# Side-chain changes in a minibinder against a Leptospirillum putative CoA-binding protein

The site on this putative CoA-binding protein from Leptospirillum posed a problem of mixed chemistry. Its loops and helices presented nonpolar side chains among charged residues, hydroxyls and backbone groups, so a binder had to cover greasy surface while accommodating polar neighbors.

Target sequence: MLTPSSPFYLPDEVILDLLDSSRTIAVVGISDKLGRPSLTVASYLKDHGYDVWPVNPLLKEVGHVACYPDLFSLPGVPDMVVVFRKSADIPDVIDEAARAKVTRVWVQEGIKSPEGWAKAKSSGLSIAMDVCIMKEYMRLKSSGSNVCNLINKGN

Starting minibinder, 72 residues: MKMSKEELLEKIREYVRELKKKGISVEERDKKLKEKIDKLVEENPGATLLSSPLYGYLDVEKVLKEEGFFEN

A model of the two together, with the target as the first chain:
């Protein structure tokens, strides 16, 4: 969760708009190694109604899903790109997203690029950074009225 | 025509226990488990219990953690 002191802070309304306005999500830098956060997040998004396109030039597939080498080889323009790449790569990923006509970029938790942040803003892209899309979805979208035993509450 | 989600996960759990008994590295376990999952999916086309494009990875991940798959 981002705090107001973070250089990448976003109000909940902005985070909700990213989540609600997106249906197709490309996951850039996805790994095929079991236990990696990129697999966990990709699977979570698919289970929660998003269409997910894996992107990694080093992989032919992830599970039984085709993996694309770049954003230009995708079946269409995704509504959002979720990025699992090292911080040094982020400015180039932002440039690539802009050229691919992508309007929303979500740079995952632990990845900080002030240059990428500034580049996204100047390019007119919506950007989240250093926050986990899965955790934000849980916090903002999954906190509904689960009145059964699914909510961990004291009795 | 359909194998249940529980049946698929139980086959995966049993195989993970077998892999751990062999004492092979986590990297070798990763490769072998992927091969096993690929085979299970081929043998059970239309299995809806693996609803992820990553063949139900969240449910598999839970089994892997429970069985200590990522531990030596």
């Amino acid at each position: 969760m981002l705090t107001p002191s973070s250089p990448f802070y976003l109000p909940d309304e902005v985070i909700l708009d990213l989540l609600d306005s997106s249906r197709t999500i490309a996951v850039v830098g996805i790994s095929d190694k079991l236990g990696r956060p990129s697999l966990t997040v990709a699977s979570y998004l698919k289970d929660h109604g998003y269409d997910v396109w894996p992107v990694n030039p080093l992989l032919k597939e992830v599970g039984h899903v085709a993996c694309y080498p770049d954003l230009f080889s995708l079946p269409g323009v995704p509504d959002m790109v979720v990025v699992f790449r090292k911080s040094a790569d982020i400015p180039d990923v932002i440039d690539e997203a802009a050229r691919a006509k992508v309007t929303r970029v979500w740079v995952q938790e632990g990845i900080k690029s002030p240059e990428g942040w500034a580049k996204a803003k100047s390019s007119g892209l919506s950007i989240a950074m250093d926050v986990c899309i899965m955790k934000e979805y849980m916090r903002l979208k999954s906190s509904g009225s689960n009145v059964c035993n699914l909510i961990n509450k004291g009795n | 025509m359909k194998m249940s989600k529980e049946e698929l996960l139980e086959k995966i759990r049993e195989y993970v226990r077998e892999l751990k008994k062999k004492g092979i590295s986590v990297e070798e376990r990763d490769k072998k488990l992927k091969e096993k999952i690929d085979k299970l999916v081929e043998e059970n086309p239309g299995a809806t219990l693996l609803s992820s494009p990553l063949y139900g990875y969240l449910d598999v991940e839970k089994v892997l953690k429970e069985e200590g798959f990522f531990e030596n």

All structures and effects on binding described here were computed by structure prediction, not measured in a laboratory. Each variant changed one binder residue in the best design so far and was compared with that design.

## S52F

Binder S52, in helix 3, only grazed target K46 and D47. Its replacement by phenylalanine was predicted to be beneficial and was carried forward. F52 lay against target L34, while binder P53 gained contact with target L34 and L39, and binder L54 with target V65. Binder L33 loosened from target L34. The ring probably extended the binder's nonpolar face.

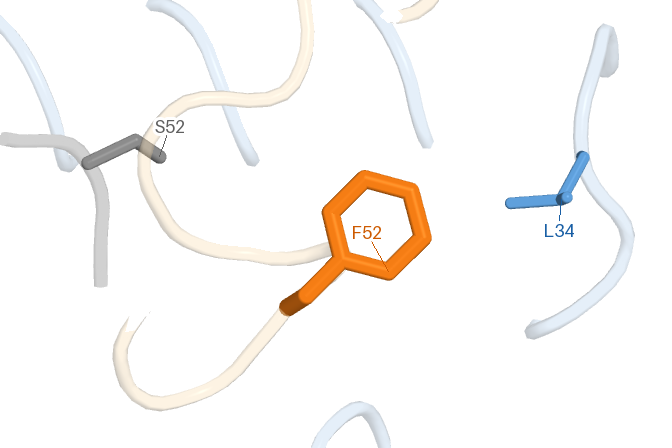
S52F beside target L34, with the old binder laid onto the new pose, the old side chain gray, the new one orange and target residues blue. These views use one predicted model apiece and draw its polar contacts as dashes; the text counts only contacts that most of the models share.

## G56H

Histidine replaced binder G56, a helix 3 residue in faint contact with target S43. The change was predicted to be strongly deleterious and was dropped. The binder could no longer be placed reliably on the target. The position may lack room for a ring, or may need a backbone conformation that glycine adopts more easily.

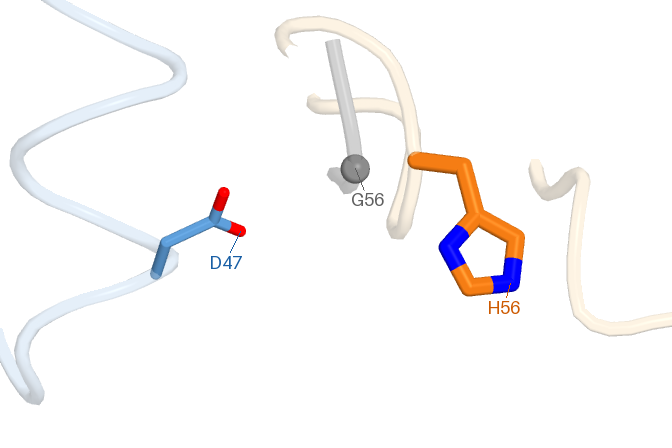
G56H shown with target D47.

## L33M

Binder L33, in helix 2, now only brushed target L34. Methionine here was predicted to be beneficial, and L33M/S52F became the best design so far. M33 rested against target L34 in a shifted pose. Binder D30 reached target K33, and binder P53 traded target L34 and L39 for V65 and a backbone hydrogen bond with H64. Binder F52 also left target L34. Methionine's flexible, unbranched chain may have reached that leucine more easily.

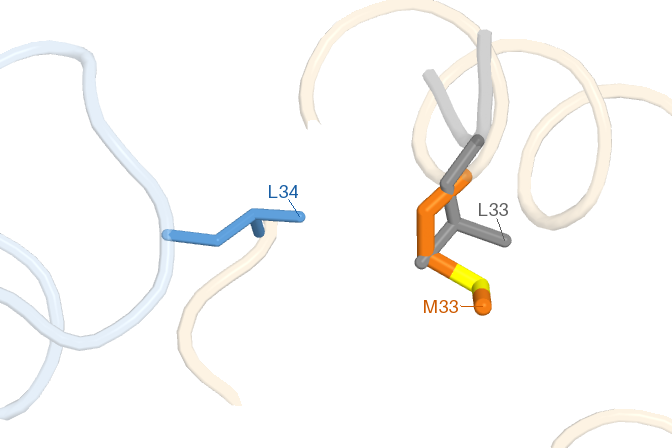
L33M shown with target L34.

## P53Q

Binder P53, in helix 3, contacted target K46, H64 and V65, with a backbone hydrogen bond to H64. A change to glutamine was predicted to be highly deleterious and was not kept. Q53 retained only the V65 contact, and binder Y55 also lost its hydrogen bond to target H64. Proline's rigid ring probably held this segment in a shape suited to the target loop.

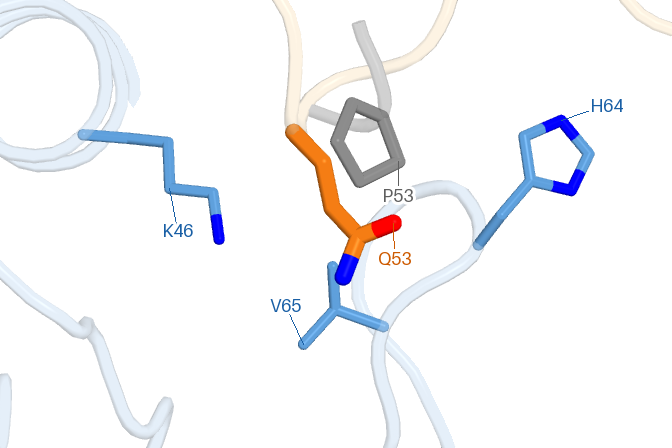
P53Q with target K46, H64 and V65.

## F69N

Binder F69, a loop residue lying against target L34, was changed to asparagine. The variant was predicted to be strongly deleterious and was set aside. No dependable pose emerged, plausibly because a small polar amide could not cover the leucine as the aromatic ring had.

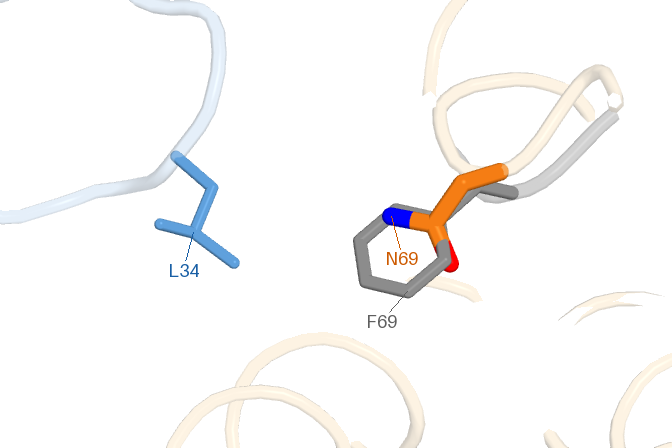
F69N beside target L34.

## E61R

In helix 4, binder E61 lay against target T40 and hydrogen-bonded to it. Reversing its charge with arginine was predicted to be severely deleterious, so glutamate stayed. R61 kept both kinds of contact with T40, but the pose moved, separating binder D30's side chain from target K33 and L34 and breaking the backbone bond between binder P53 and target H64. The longer, positive side chain may have reached T40 only at the expense of the fit elsewhere.

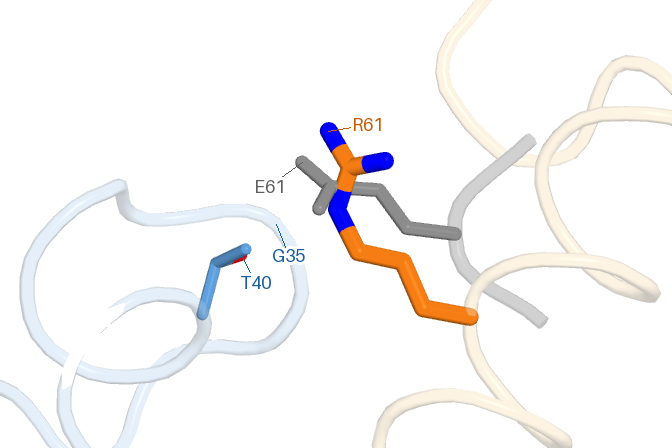
E61R with target G35 and T40.

## L58G

Binder L58, in helix 4, sat against target T40, Y44 and M134. Removing its side chain was predicted to be strongly deleterious, and leucine was retained. G58 made no lasting target contact, and binder P53 and Y55 lost their hydrogen bonds to target H64. The leucine probably steadied the binder by filling space against the target helices.

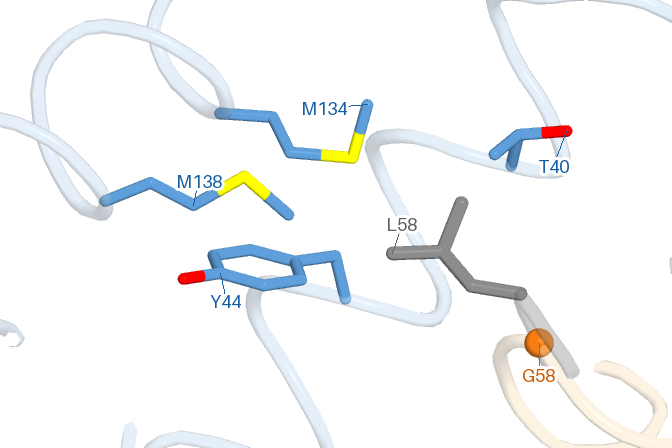
L58G with target T40, Y44, M134 and M138.

## L64I

Binder L64, another helix 4 residue, touched target L34 and was exchanged for its isomer, isoleucine. This was predicted to be highly deleterious and was discarded. The binder's placement became uncertain, leaving no contacts to interpret. Branching nearer the backbone may have spoiled the fit around the target leucine or strained the helix.

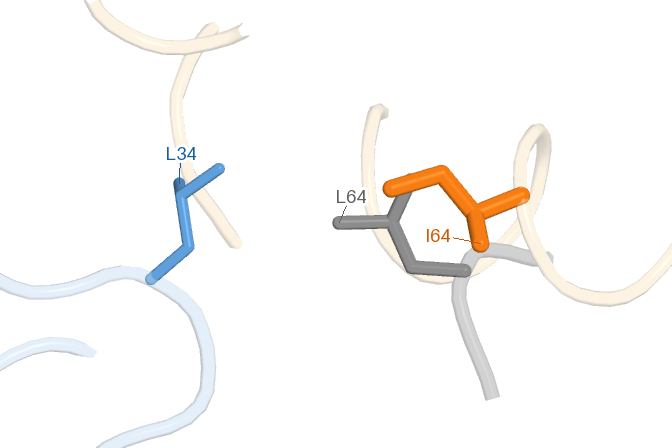
L64I shown with target L34.

## K34S

Binder K34, in helix 2, hydrogen-bonded to the backbone of target D32 and lay along target L34. Shortening it to serine was predicted to be severely deleterious, and the change was dropped. No reliable complex was obtained. Serine presumably lacked both the reach for the hydrogen bond and the hydrocarbon stem that covered the leucine.

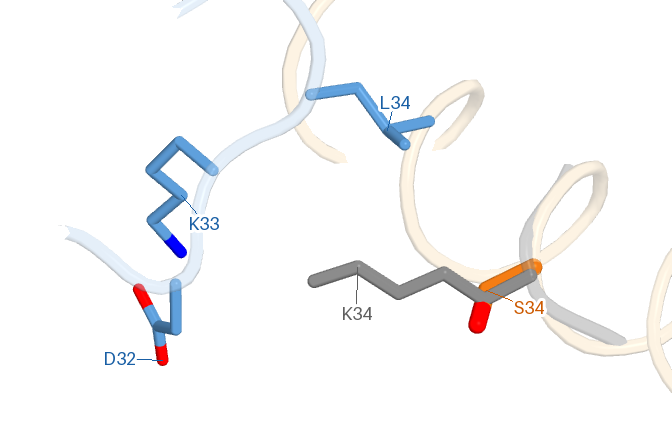
K34S with target D32, K33 and L34, the variant laid onto the earlier design's pose.

## L58W

Tryptophan replaced binder L58, which contacted target T40, Y44 and M134. The change was predicted to be strongly deleterious and was not adopted. W58 kept T40 and M134 and exchanged Y44 for target M138, while binder P53, L54 and Y55 lost contacts with target V65, S43 and H64, respectively. Together with L58G, this suggested a need for a medium-sized nonpolar side chain.

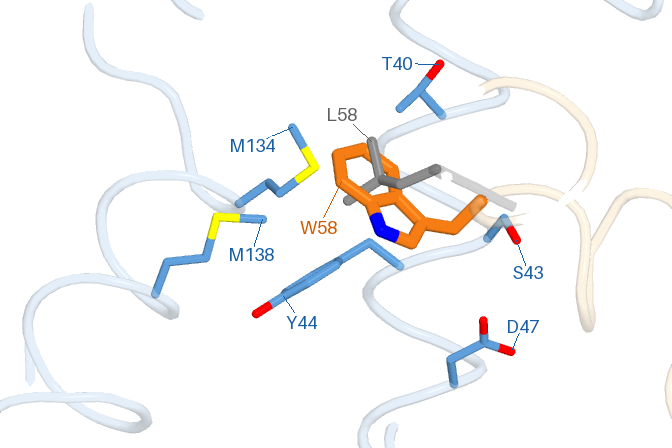
L58W with target T40, S43, Y44, D47, M134 and M138.

## K34Y

Binder K34, which bridged the backbone of target D32 and the side chain of target L34, was changed to tyrosine. This was predicted to be deleterious, and lysine remained. Y34 preserved those contacts and added target G63, but the pose shifted and binder P53 lost its backbone bond to target H64 and its contact with V65. Tyrosine's length may explain why it cost less than serine, although its rigid ring seemed an imperfect substitute for a flexible, charged chain.

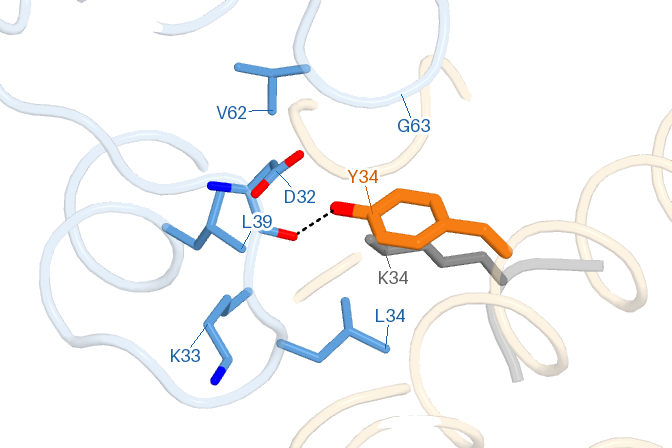
K34Y with target D32, K33, L34, L39, V62 and G63.

## S51Y

Binder S51, in helix 3, formed a hydrogen bond with target D47. Tyrosine at this position was predicted to be highly deleterious and was rejected. Y51 found no stable partner, and in the altered pose binder P53 left its contacts with target H64 and V65 for L39 and V62. The bulky ring probably could not place its hydroxyl where serine had.

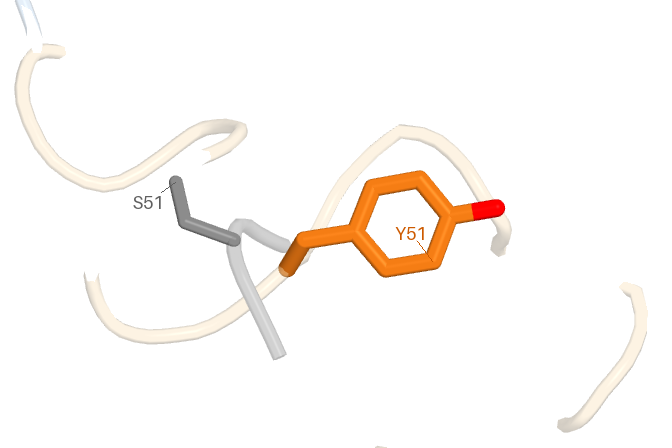
S51Y with the old binder laid onto the new pose and no target residue near enough to draw.

## F52T

Binder F52, at this stage in only marginal contact with target K46, was changed to threonine. The variant was predicted to be strongly deleterious, so phenylalanine was kept. T52 touched target G63, while binder P53 lost its backbone bond to target H64 and its contact with V65. As with S52F, a large aromatic residue appeared preferable to a small hydroxyl-bearing one, though the ring's sparse contacts in this pose did not explain the size of the effect.

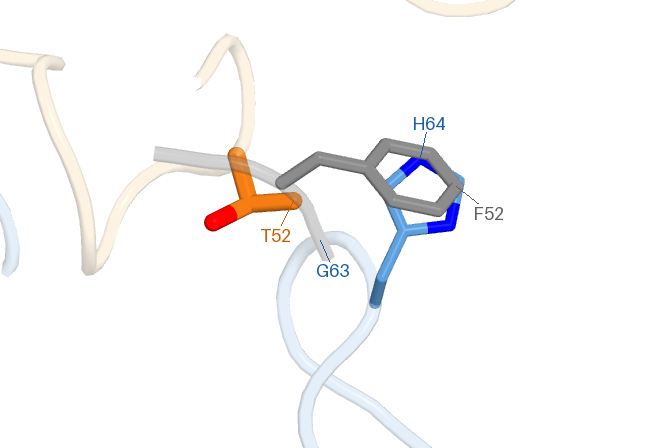
F52T with target G63 and H64, the old binder superimposed on the new pose.

## F70S

Binder F70, in the terminal loop, covered target L34 and G35. Serine in its place was predicted to be severely deleterious and was not carried forward. The variant had no well-defined position on the target. As at neighboring F69, losing an aromatic ring probably opened the nonpolar enclosure around the target leucine.

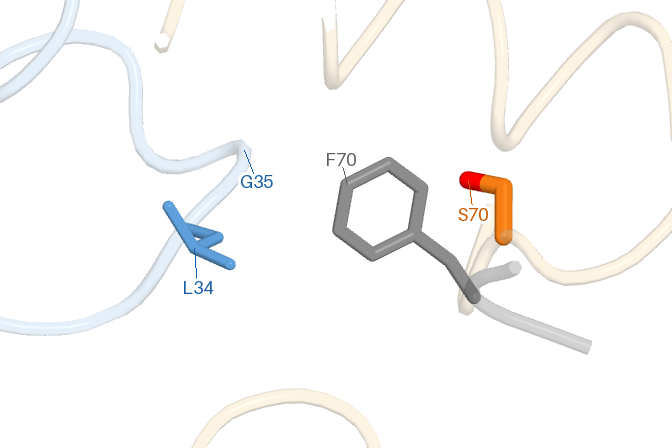
F70S with target L34 and G35, the variant superimposed on the earlier design's pose.

## D30R

Binder D30, in helix 2, touched target K33 and L34 and hydrogen-bonded to the L34 backbone. Changing it to arginine was predicted to be strongly deleterious, and aspartate stayed. R30 still bonded to that backbone but brought its positive charge close to target R36. The pose moved, and although binder E27 gained a salt bridge with target K33, binder K34 lost its hold on target D32 and L34. Charge repulsion and added bulk were the likely causes.

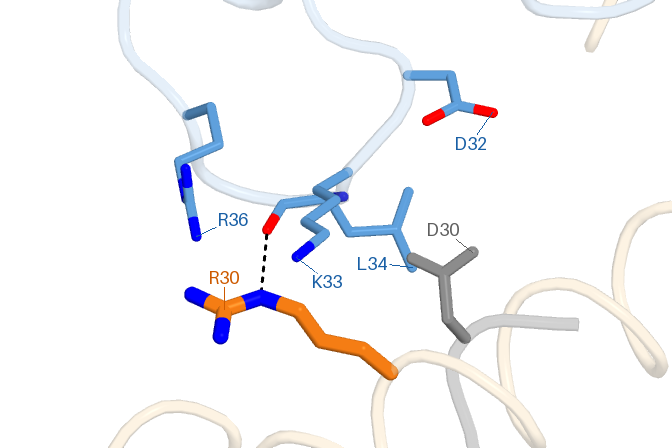
D30R with target D32, K33, L34 and R36.

## Y57N

Binder Y57, in the loop between helices 3 and 4, only skimmed target S43 and D47. Asparagine there was predicted to be beneficial, making L33M/S52F/Y57N the best design so far. N57 touched the same residues just as lightly, but the pose changed. Binder K34 gained a salt bridge with target D32, binder D38 settled against target H64, and binder F52 reached target A42. Binder P53 gave up its backbone bond to target H64 and its contact with V65. The asparagine's own contacts did not explain the benefit, but removing the ring may have let the surrounding interface reseat.

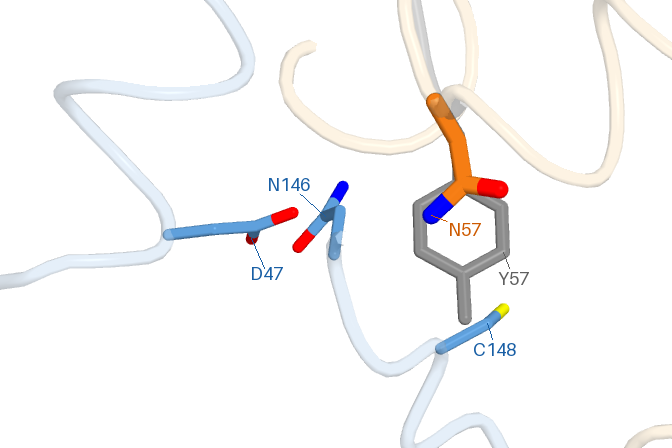
Y57N with target D47, N146 and C148, the old binder laid onto the new pose.

## S51D

Binder S51, now in glancing contact with target G63 and H64, was changed to aspartate. This was predicted to be deleterious and was dropped. D51 had no persistent target contact, and a shift in pose undid the contacts with target D32, H64 and A42 that binder K34, D38 and F52 had gained with Y57N. Taken with S51Y, the result suggested that a small, uncharged residue suited this position.

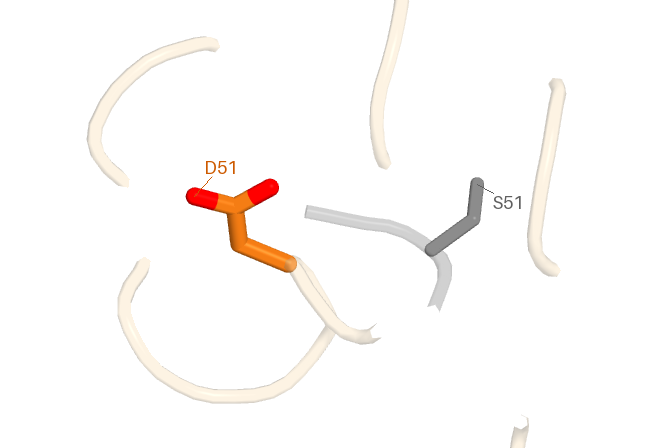
S51D with the old binder superimposed on the new pose and no target residue within drawing range.

## K2H

Binder K2, in the N-terminal loop, had no consistent contact with the target. Histidine there was predicted to be neutral and was not retained. H2 merely brushed target I151, outside the main site, which was apparently too little to matter.

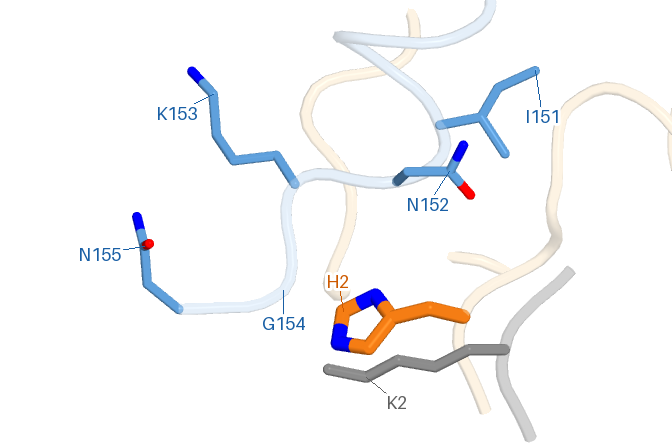
K2H with target I151, N152, K153, G154 and N155.

## K2S

Serine was also substituted for binder K2, which lacked a regular target partner. The change was predicted to be neutral, and the best design so far stood. The pose shifted, but S2 likewise formed no lasting contact. Both variants at this position were consistent with a residue lying outside the interface.

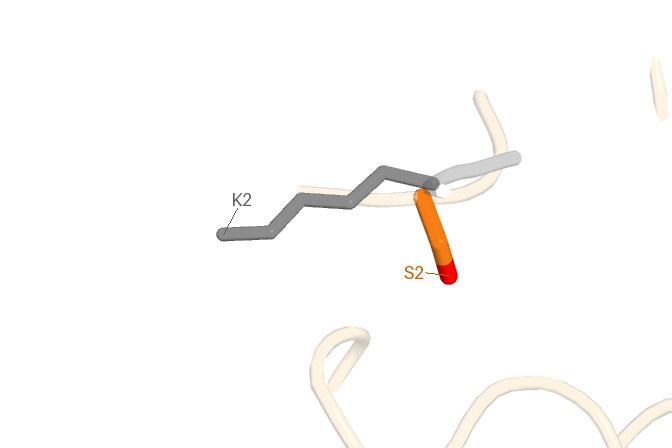
K2S with the old binder laid onto the new pose and no target residue close enough to show.

## L33M/S52F/Y57N

The best design overall combined L33M, S52F and Y57N, which together were predicted to be strongly beneficial relative to the start. Its interface was modelled with confidence.

Final sequence: MKMSKEELLEKIREYVRELKKKGISVEERDKKMKEKIDKLVEENPGATLLSFPLYGNLDVEKVLKEEGFFEN

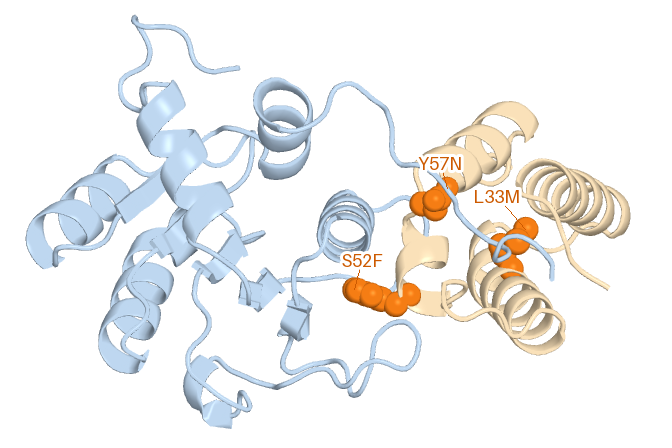
The whole final complex, with the target pale blue, the binder pale orange and the side chains that differ from the start as orange spheres.

The predictions favored a nonpolar enclosure around target L34, formed by binder M33, Y55, L64, F69, F70 and the stem of K34. Shape mattered here, since methionine was preferred to leucine at binder position 33 and leucine to isoleucine at 64. At the rim, they favored a short acidic residue at binder 30, bonded to the backbone of target L34, and a long, flexible, positive one at binder 34, paired with target D32.

Along the rest of the site, the preferred design had an aromatic ring at binder 52, which ended up nestled among target I30, A42, K46, V52, V62, G63 and V65. Around it, the binder did best with serine at 51, proline at 53, glycine at 56 and the smaller, polar asparagine at 57. A medium-sized nonpolar residue at binder 58 met target M134, and glutamate at binder 61 bonded to target T40. Binder D38 bonded to target H64 but, like Y55, was never varied.

The binder changes that the predictions disfavored were small polar residues at 34, 52, 69 or 70, arginine at 30 or 61, bulky rings at 34, 51, 56 or 58, negative charge at 51, and loss of the proline at 53 or the side chain at 58.